The target is a bacterial SMI1 / KNR4 family protein.

Target sequence: MRNLIQELNDLKSADTLSSDEELNSPQLFPPLSESQVKEAEHELGFQLTDTLRRIFTGVANGGFGPQYGLLGLKGGMRNEDGKDVVGQYLSYRQPDPDDEFWQWPEALLPLGQLGCAMYLCVDCSTPQGPVTWFEPNSRSDIDTPWDDAFIPFADSTEEWLFSWIDGDDLFDRHVNDG

Starting antibody Fv, with its heavy chain (HC) and light chain (LC) each numbered sequentially: VH: EVQLVESGGGLIQPGGSLRLSCVVSGFKRSPFMLSWIRQAPGKGLEWVSVIISSSYKLYADSVKGRFTISRDSSQNTLYLQMNSLRAEDTAVYYCARLNRELDAWGQGTLVTVSS VL: DIQMTQSPSPLSASVGDRVTITCQASQDIRKHLNWYQQKPGKAPKLLIHDATTLQAGVPSRFSGSGSGTDFTFTISSLQPEDIATYYCQQDYLIPLTFGGGTKVEIK

Backbone model:
């Protein structure tokens, strides 16, 4: 049985834990205390999954992972707008006065940065933390609900991050015909 | 050093087809997203297409149904298959890495669509 | 689609002049605005990303400002090697869109 936290720490000890894209992510952010994580959960209004909590307290406060790496909690990795994951979630939870259909799902944490307003998001309302790809270009029409922009990506956070460690490409959704 | 090198441009009649290639090298990892951008002579820049994965590709409305972007990641080569070419497709075609920004560009390859 | 409106086009200035180019987005794009320089016969080169951040190796006379819908690119003291066309571009959403360009010429 694989242990995700151990494998991430093995990469960290070998000085090979980083994001896939090196730009703007030269080093990891220090792990957090349990009280710092609880502070973030208070601001979010929900608890992180056990996997995410163990990552933030036992591995790093963002700065590693697929593509541009995971956003951190306070003091950790931030996106191009200067927001950590809490800030980005709370920003998305705000109503958009120009789009009556904008409604970011509760407890869906926009954690993995893909660029061009795309995120790999962890659903913290389910213990295994299923992963959803937020892809705004998948929206059917500008005057419709956003449901199509949320594409199922992985059944759990651990599946997602193990696939990344293994070098698998979860973005290829084609069934192998041959 | 990072390099993107386009090829395959030339003179073609309206209704014809061309396949552009872009060989990428010098990146530590295969780039996540690669894009085609074009520039008609004396005109501005226009985004054409991006490939995110073999199953997820996006196109400008002006080329949908006529152009197909594809990639051979084992050879680090990006392609643009252009069918049903029109005079307004005449442009220098650039490939570029989309790393949030278009931060690395090739030199371009000229496509001229003219009788 | 997000429309990008760029002005002026063209622009003539003397060496040493302060040059200002503006770019307006048709909707709020936060700070997801980039500036490119294209010299004649060459590919575009990224100068500024995220509205204000200079790329490594870009001279400090270049700067950018703005957020939301209104953005400004400035050359504090125009040099002869700055003859080029400058483009703004948004990367907030796909399709990526560019301003119409500003050709900067020396008087």
């Amino acid at each position: 049985m694989r242990n995700l936290i151990q494998e991430l720490n093995d990469l960290k000890s070998a000085d090979t834990l980083s994001s896939d894209e090196e730009l703007n992510s030269p080093q990891l952010f220090p792990p957090l205390s349990e009280s710092q994580v609880k502070e973030a959960e208070h601001e979010l209004g929900f608890q992180l999954t056990d996997t995410l909590r163990r990552i933030f307290t036992g591995v790093a406060n963002g700065g590693f992972g697929p593509q541009y790496g995971l956003l951190g909690l306070k003091g950790g990795m931030r996106n191009e707008d200067g927001k950590d994951v809490v800030g980005q979630y709370l920003s998305y939870r705000q109503p958009d006065p120009d789009d009556e259909f904008w409604q970011w799902p509760e407890a869906l944490l926009p954690l993995g940065q893909l660029g061009c307003a795309m995120y790999l998001c962890v659903d913290c309302s389910t213990p295994q933390g299923p992963v959803t790809w937020f892809e705004p270009n998948s929206r059917s029409d500008i005057d419709t609900p956003w449901d199509d922009a949320f594409i199922p990506f992985a059944d759990s956070t651990e599946e997602w991050l193990f696939s990344w460690i293994d070098g698998d490409d979860l973005f290829d959704r084609h069934v192998n015909d041959g | 050093e990072v390099q993107l090198v386009e090829s395959g441009g030339g003179l073609i009649q309206p209704g014809g087809s061309l396949r552009l290639s872009c060989v990428v090298s010098g990146f530590k990892r295969s780039p996540f997203m690669l894009s085609w951008i074009r520039q008609a002579p004396g005109k501005g820049l226009e985004w054409v297409s991006v490939i995110i994965s073999s199953s997820y590709k996006l196109y400008a409305d002006s080329v949908k149904g006529r152009f197909t972007i594809s990639r051979d990641s084992s050879q680090n080569t990006l392609y643009l298959q252009m069918n049903s070419l029109r005079a307004e497709d005449t442009a220098v075609y650039y490939c570029a890495r989309l790393n949030r920004e278009l931060d690395a560009w090739g030199q371009g390859t000229l496509v001229t669509v003219s009788s | 689609d997000i429309q990008m409106t760029q002005s002026p086009s063209p622009l003539s200035a003397s060496v040493g002049d302060r040059v200002t180019i503006t770019c307006q987005a048709s909707q709020d794009i936060r700070k997801h605005l980039n500036w490119y320089q294209q010299k004649p016969g060459k590919a575009p080169k990224l100068l500024i990303h995220d509205a204000t951040t200079l790329q490594a190796g870009v001279p400090s006379r270049f700067s950018g400002s703005g957020s939301g819908t209104d953005f400004t690119f400035t050359i504090s003291s125009l040099q002869p090697e700055d003859i080029a066309t400058y483009y703004c571009q948004q990367d907030y959403l796909i399709p990526l869109t560019f301003g119409g360009g500003t050709k900067v010429e020396i008087k």

Every structure and effect described here comes from prediction, and binding was never measured.

What does HC Y56F do, when this CDR-H2 tyrosine packs against target W133 and E135 and hydrogen-bonds to target E135 and S138? The design is predicted to bind more weakly than its parent, the starting antibody, and has no reliable pose. Phenylalanine keeps the ring but lacks the hydroxyl, which suggests that the tyrosine's hydrogen bonding matters.

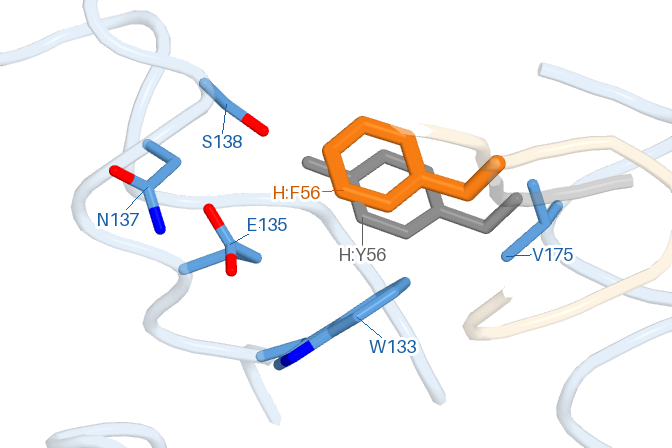
HC Y56F near target W133, E135 and S138, with the old side chain gray, the new one orange and target residues blue. These views use one predicted model apiece and draw its polar contacts as dashes; the text goes by what most predictions agree on, which may be fewer bonds.

How does a design with HC F32V, HC L98Y and LC R30N fare? In the parent, HC F32 rests against target Q67, L114 and F171, HC L98 meets target C116, and LC R30 only grazes target D81. Together the edits are expected to reduce affinity greatly, and the complex cannot be modelled with confidence. Shrinking the phenylalanine could leave a hydrophobic gap and the new tyrosine could crowd its site, but their effects cannot be separated.

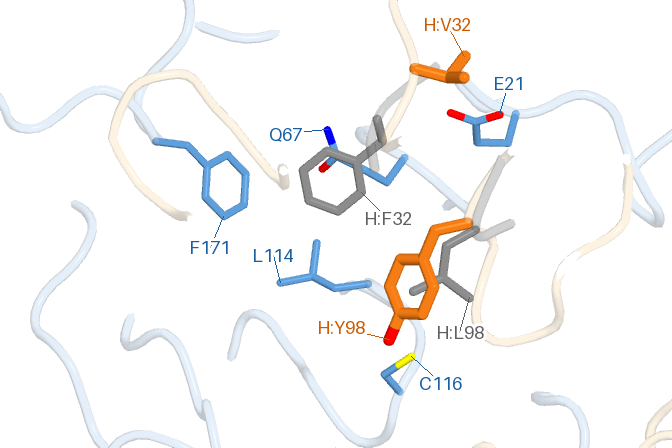
HC F32V and L98Y with target Q67, L114, C116 and F171.

What follows from HC R29T, at a CDR-H1 arginine that lies against target D20 and forms a salt bridge with it? Binding is predicted to be much weaker, and no dependable pose emerges. Threonine is short and neutral, so the likely cost is the loss of a long, positive side chain that can reach the aspartate.

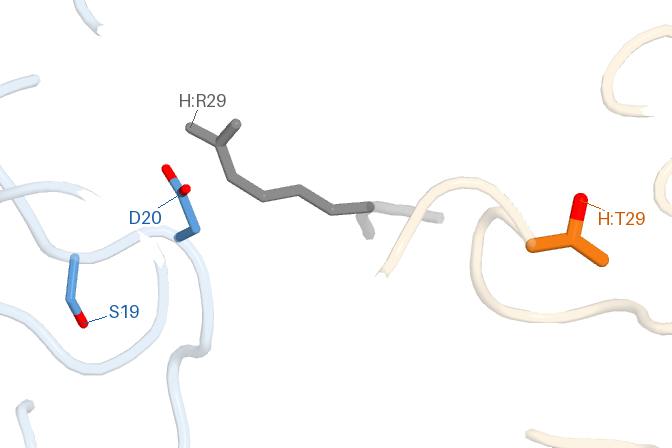
HC R29T beside target S19 and D20.

And HC S54A, where the CDR-H2 serine donates or accepts a hydrogen bond at target D172? This edit is expected to enhance affinity greatly, and the design becomes the parent. Alanine bonds to D172 through its backbone, so the contact survives without a hydroxyl. A methyl group may suit the loop's shape or cost less to shield from water, though the contacts alone do not explain so large a gain.

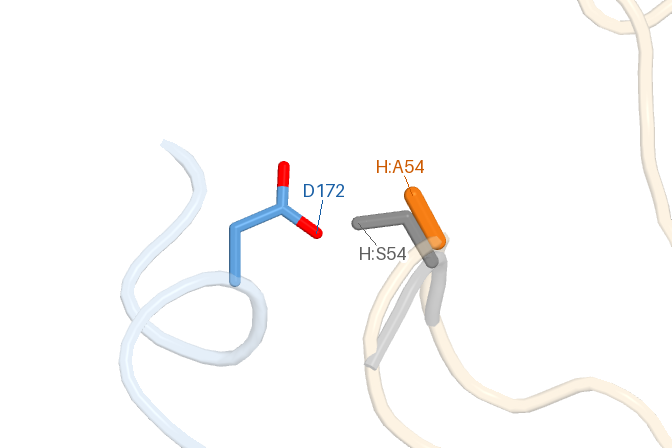
HC S54A next to target D172.

What is the effect of LC D50N, given that this CDR-L2 aspartate sits against target E80, close to its negative charge? The design is predicted to bind more tightly and takes over as the parent. Asparagine still packs on E80 and now hydrogen-bonds to its backbone. Exchanging a carboxylate for an amide of similar size probably relieves repulsion while supplying a hydrogen-bond donor.

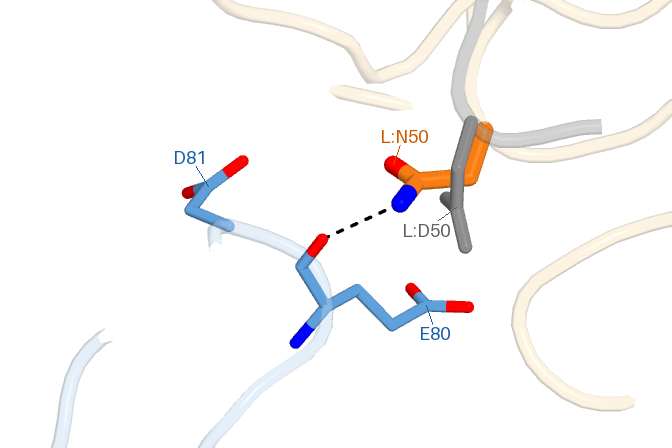
LC D50N with target E80 and D81.

How does LC I94H compare, when the CDR-L3 isoleucine touches target C116 and bonds through its backbone to target N137? It is expected to reduce affinity, so isoleucine stays. Histidine keeps both contacts and adds packing and a further hydrogen bond with N137, so the contacts do not account for the decline. One possibility is that a polar ring suits the spot beside C116 less well than an aliphatic side chain.

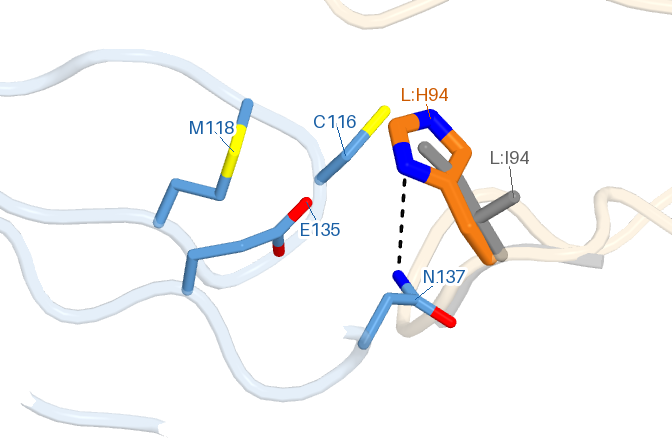
LC I94H among target C116, M118, E135 and N137.

What happens with HC S53L, at a CDR-H2 serine that nestles against target F171 and hydrogen-bonds to its backbone? Weaker binding is predicted. Leucine leaves F171 and packs on target D169. Elsewhere HC K57 gains a backbone hydrogen bond to target N176, but HC Y56 loses its bond to target E135 and LC H32 its packing on target D81. The larger side chain seems not to fit the serine's place, disturbing contacts well beyond it.

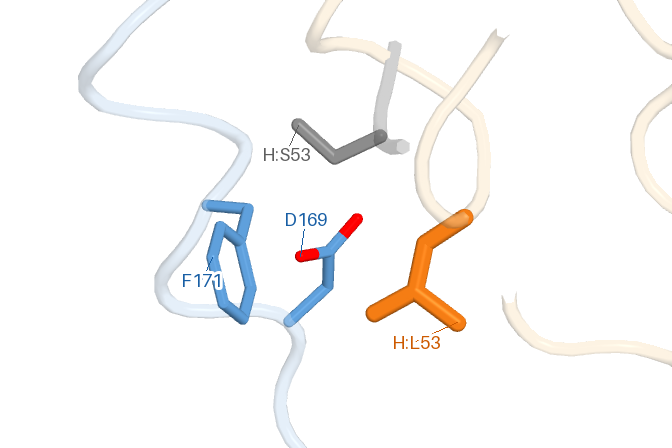
HC S53L with target D169 and F171.

What about HC S53N, which puts a polar amide in place of that same serine against target F171? This design is predicted to bind far more weakly than the parent, and its placement on the target is uncertain. Asparagine can form hydrogen bonds, so polarity alone is evidently not enough. Taken with leucine, it suggests a site that needs serine's small size and the particular position of its hydroxyl.

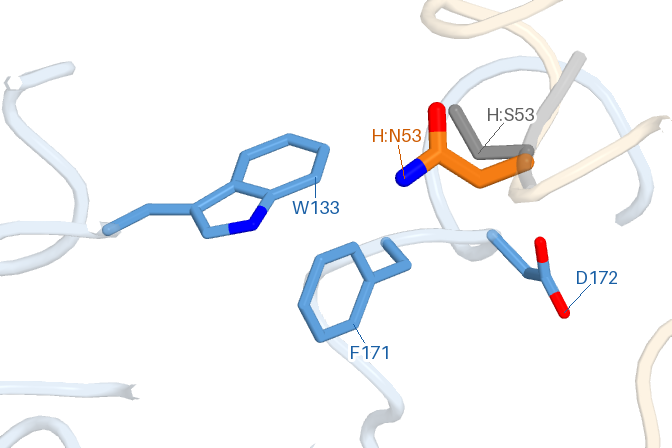
HC S53N near target W133, F171 and D172.

How does the complex respond to HC Y56L, when the parent's tyrosine lies against target W133 and E135 and hydrogen-bonds to E135? The edit is expected to reduce affinity sharply. Leucine packs on target W133 and F171, but the antibody shifts: HC R29 loses its salt bridge and packing with target D20, and HC F32 parts from target Q67. The tyrosine probably helps set the position of the whole antibody.

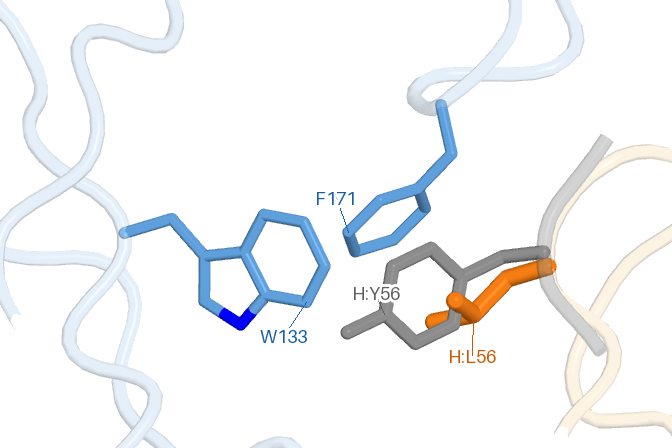
HC Y56L with target W133 and F171.

What comes of combining HC R100K, HC E101D and LC R30T? In CDR-H3, R100 packs on target Y68 and E80 and forms a salt bridge with E80, while E101 holds a like charge near that glutamate. LC R30 makes only glancing contact with target D81. The combination is predicted to bind more tightly, and all three edits pass into the new parent.

Lysine keeps the packing and salt bridge and has a backbone hydrogen bond to Y68. The shorter aspartate makes no lasting target contact, which may ease repulsion, and threonine packs on and hydrogen-bonds to D81. Elsewhere LC H49 gains a hydrogen bond to E80, HC K57 a backbone bond to target N176, and HC S53 packing on target D172, while HC L98 leaves target C116. No single edit can be given the credit.

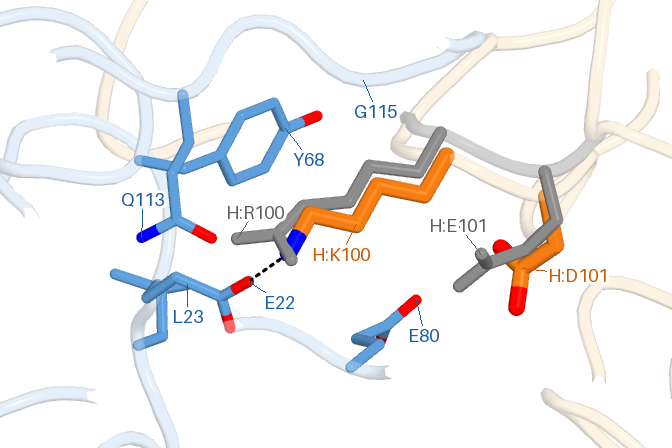
HC R100K and E101D near target Y68, E80 and Q113.

Where do HC S55Q, HC Y56P and LC Y92E lead? HC S55 touches target V175 and hydrogen-bonds to the backbones of target D172 and N176. HC Y56 now packs on target W133, E135, I151 and N176 and bonds to E135, and LC Y92 pairs backbone to backbone with target A117. A large drop in affinity is expected, with no trustworthy pose. Proline removes the aromatic side chain and constrains the loop, making it a plausible cause, but the other edits may contribute.

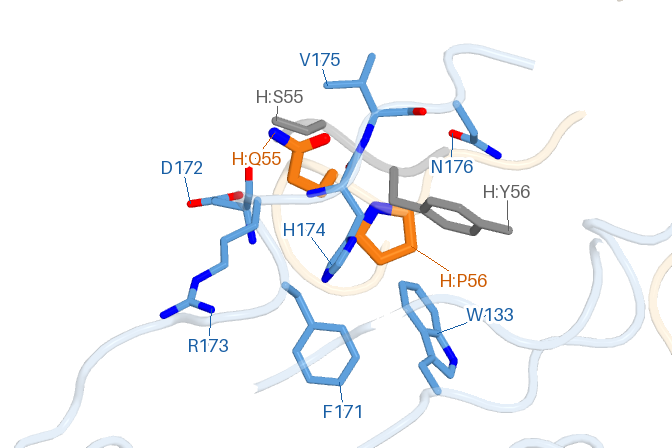
HC S55Q and Y56P with target W133, D172, V175 and N176.

What does HC Y56M do on its own, at the tyrosine spanning target W133, E135, I151 and N176? The design is predicted to bind much more weakly, and its binding mode is unresolved. Methionine is long and hydrophobic but has neither a flat ring nor a hydroxyl. Along with the phenylalanine and leucine designs, this implies that the site makes use of both.

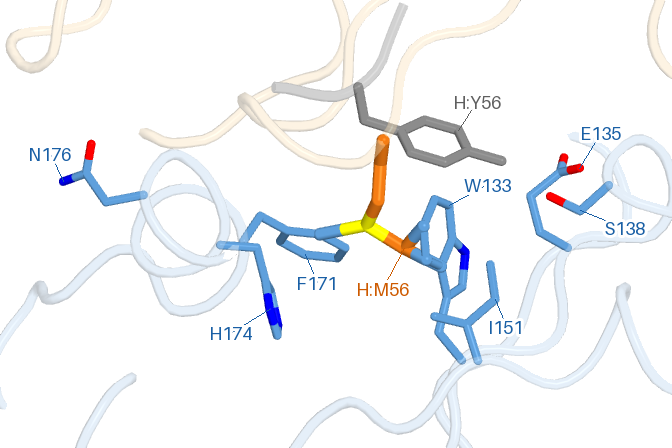
HC Y56M among target W133, E135, I151 and N176.

How does HC Y56L behave alongside HC M33L and LC Y92V? Besides the tyrosine's contacts around target W133 and E135, these edits involve the packing of HC M33 on target M118 and the backbone bond from LC Y92 to target A117. They are expected to reduce affinity severely, leaving no credible pose. Y56L alone was already costly in an earlier parent, so this says little about the other two positions.

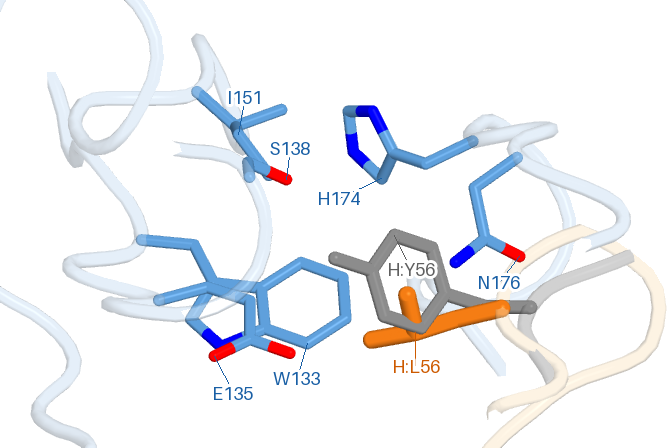
HC Y56L near target W133, E135 and I151.

What if HC A54S and LC T30R restore two starting residues, together with HC K57T? In the parent, HC A54 bonds through its backbone to target D172, HC K57 does so to target N176 and G178, and LC T30 packs on and hydrogen-bonds to target D81. The design is predicted to bind more weakly.

Serine scarcely reaches D172, the new threonine has no stable contact, and arginine packs on D81 without the hydrogen bond. HC S55 also loses its bonds to D172 and N176, and HC Y56 its packing on N176. CDR-H2 appears to loosen from the target's C-terminal stretch, consistent with the earlier preference for alanine, although any of the edits could share responsibility.

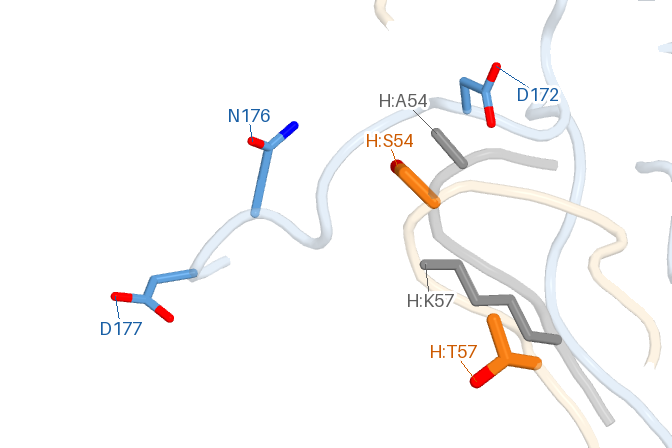
HC A54S and K57T with target D172, N176 and D177.

What does LC H32Y change, at a CDR-L1 histidine that both touches and hydrogen-bonds to target D81? It is expected to reduce affinity. Tyrosine keeps the packing but not the bond. HC F32 gains packing and a backbone bond with target E21, and HC L98 regains target C116, while HC S53 stops packing on target D172. The compact histidine probably places a donor by D81 in a way the longer tyrosine cannot.

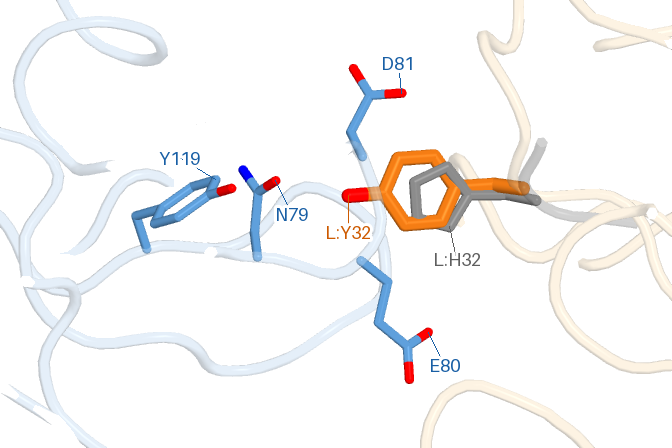
LC H32Y beside target E80 and D81.

How do HC R29Q, HC Y59S and LC L93D fare together? HC R29 packs on target D20, forms a salt bridge with it and hydrogen-bonds to its backbone. HC Y59 rests on target G178, and LC L93 on target P136. Far weaker binding is predicted, without a convincing pose. Losing the arginine's charge fits the R29T result, but trimming the tyrosine or putting a charge against proline could also be costly.

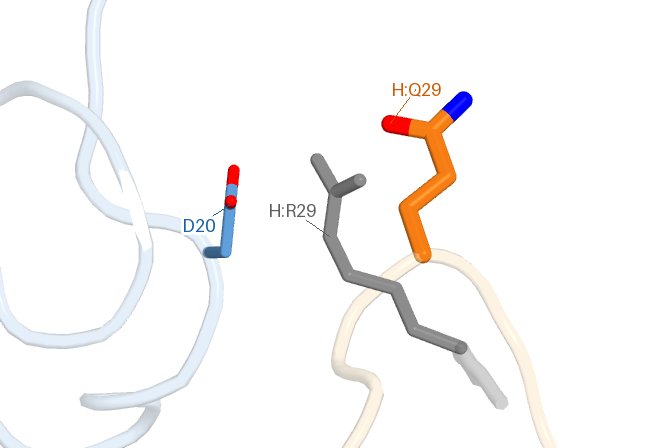
HC R29Q next to target D20.

The best design overall carries HC S54A, R100K and E101D with LC R30T and D50N. It is predicted to bind much more tightly than the starting antibody, with a confidently modelled interface.

Final sequence: VH: EVQLVESGGGLIQPGGSLRLSCVVSGFKRSPFMLSWIRQAPGKGLEWVSVIISASYKLYADSVKGRFTISRDSSQNTLYLQMNSLRAEDTAVYYCARLNKDLDAWGQGTLVTVSS VL: DIQMTQSPSPLSASVGDRVTITCQASQDITKHLNWYQQKPGKAPKLLIHNATTLQAGVPSRFSGSGSGTDFTFTISSLQPEDIATYYCQQDYLIPLTFGGGTKVEIK

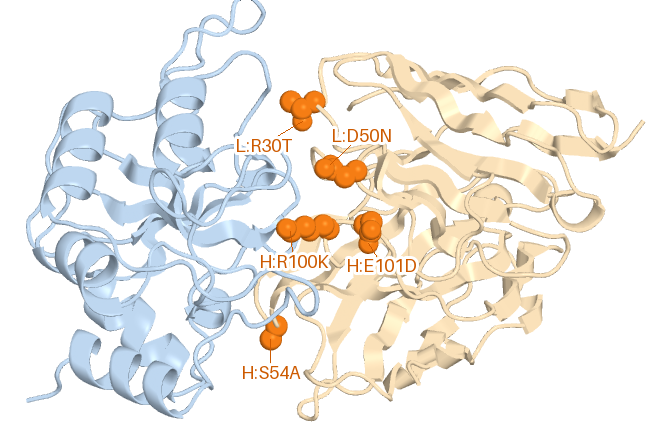
The final complex, with the target pale blue, the binder pale orange and the side chains that differ from the start as orange spheres.

For this target, the predictions favor a closely fitted CDR-H2: tyrosine at HC 56 against target W133 and E135, a small serine at HC 53 by target F171, and alanine at HC 54 by target D172. Backbone hydrogen bonds from HC S55 and K57 extend that fit to target N176 and G178.

They also favor positive charges or hydrogen-bond donors facing the target's acidic residues. These include arginine at HC 29 for D20, asparagine at LC 50 for E80, and histidine at LC 32 for D81. HC K100 by E80 and LC T30 by D81 fit this pattern, though their support comes only from combined edits. Nonpolar packing completes the modelled interface, with HC F32 on target L114 and F171, HC M33 and I52 on M118, LC L93 on P136 and LC I94 on C116. Of these, only I94 was tested alone.

The predictions argue against replacing HC Y56, enlarging HC S53, removing the charge of HC R29 or placing an acid against target E80. They also caution against judging an edit by the contacts it adds, since an extra hydrogen bond can accompany weaker predicted binding.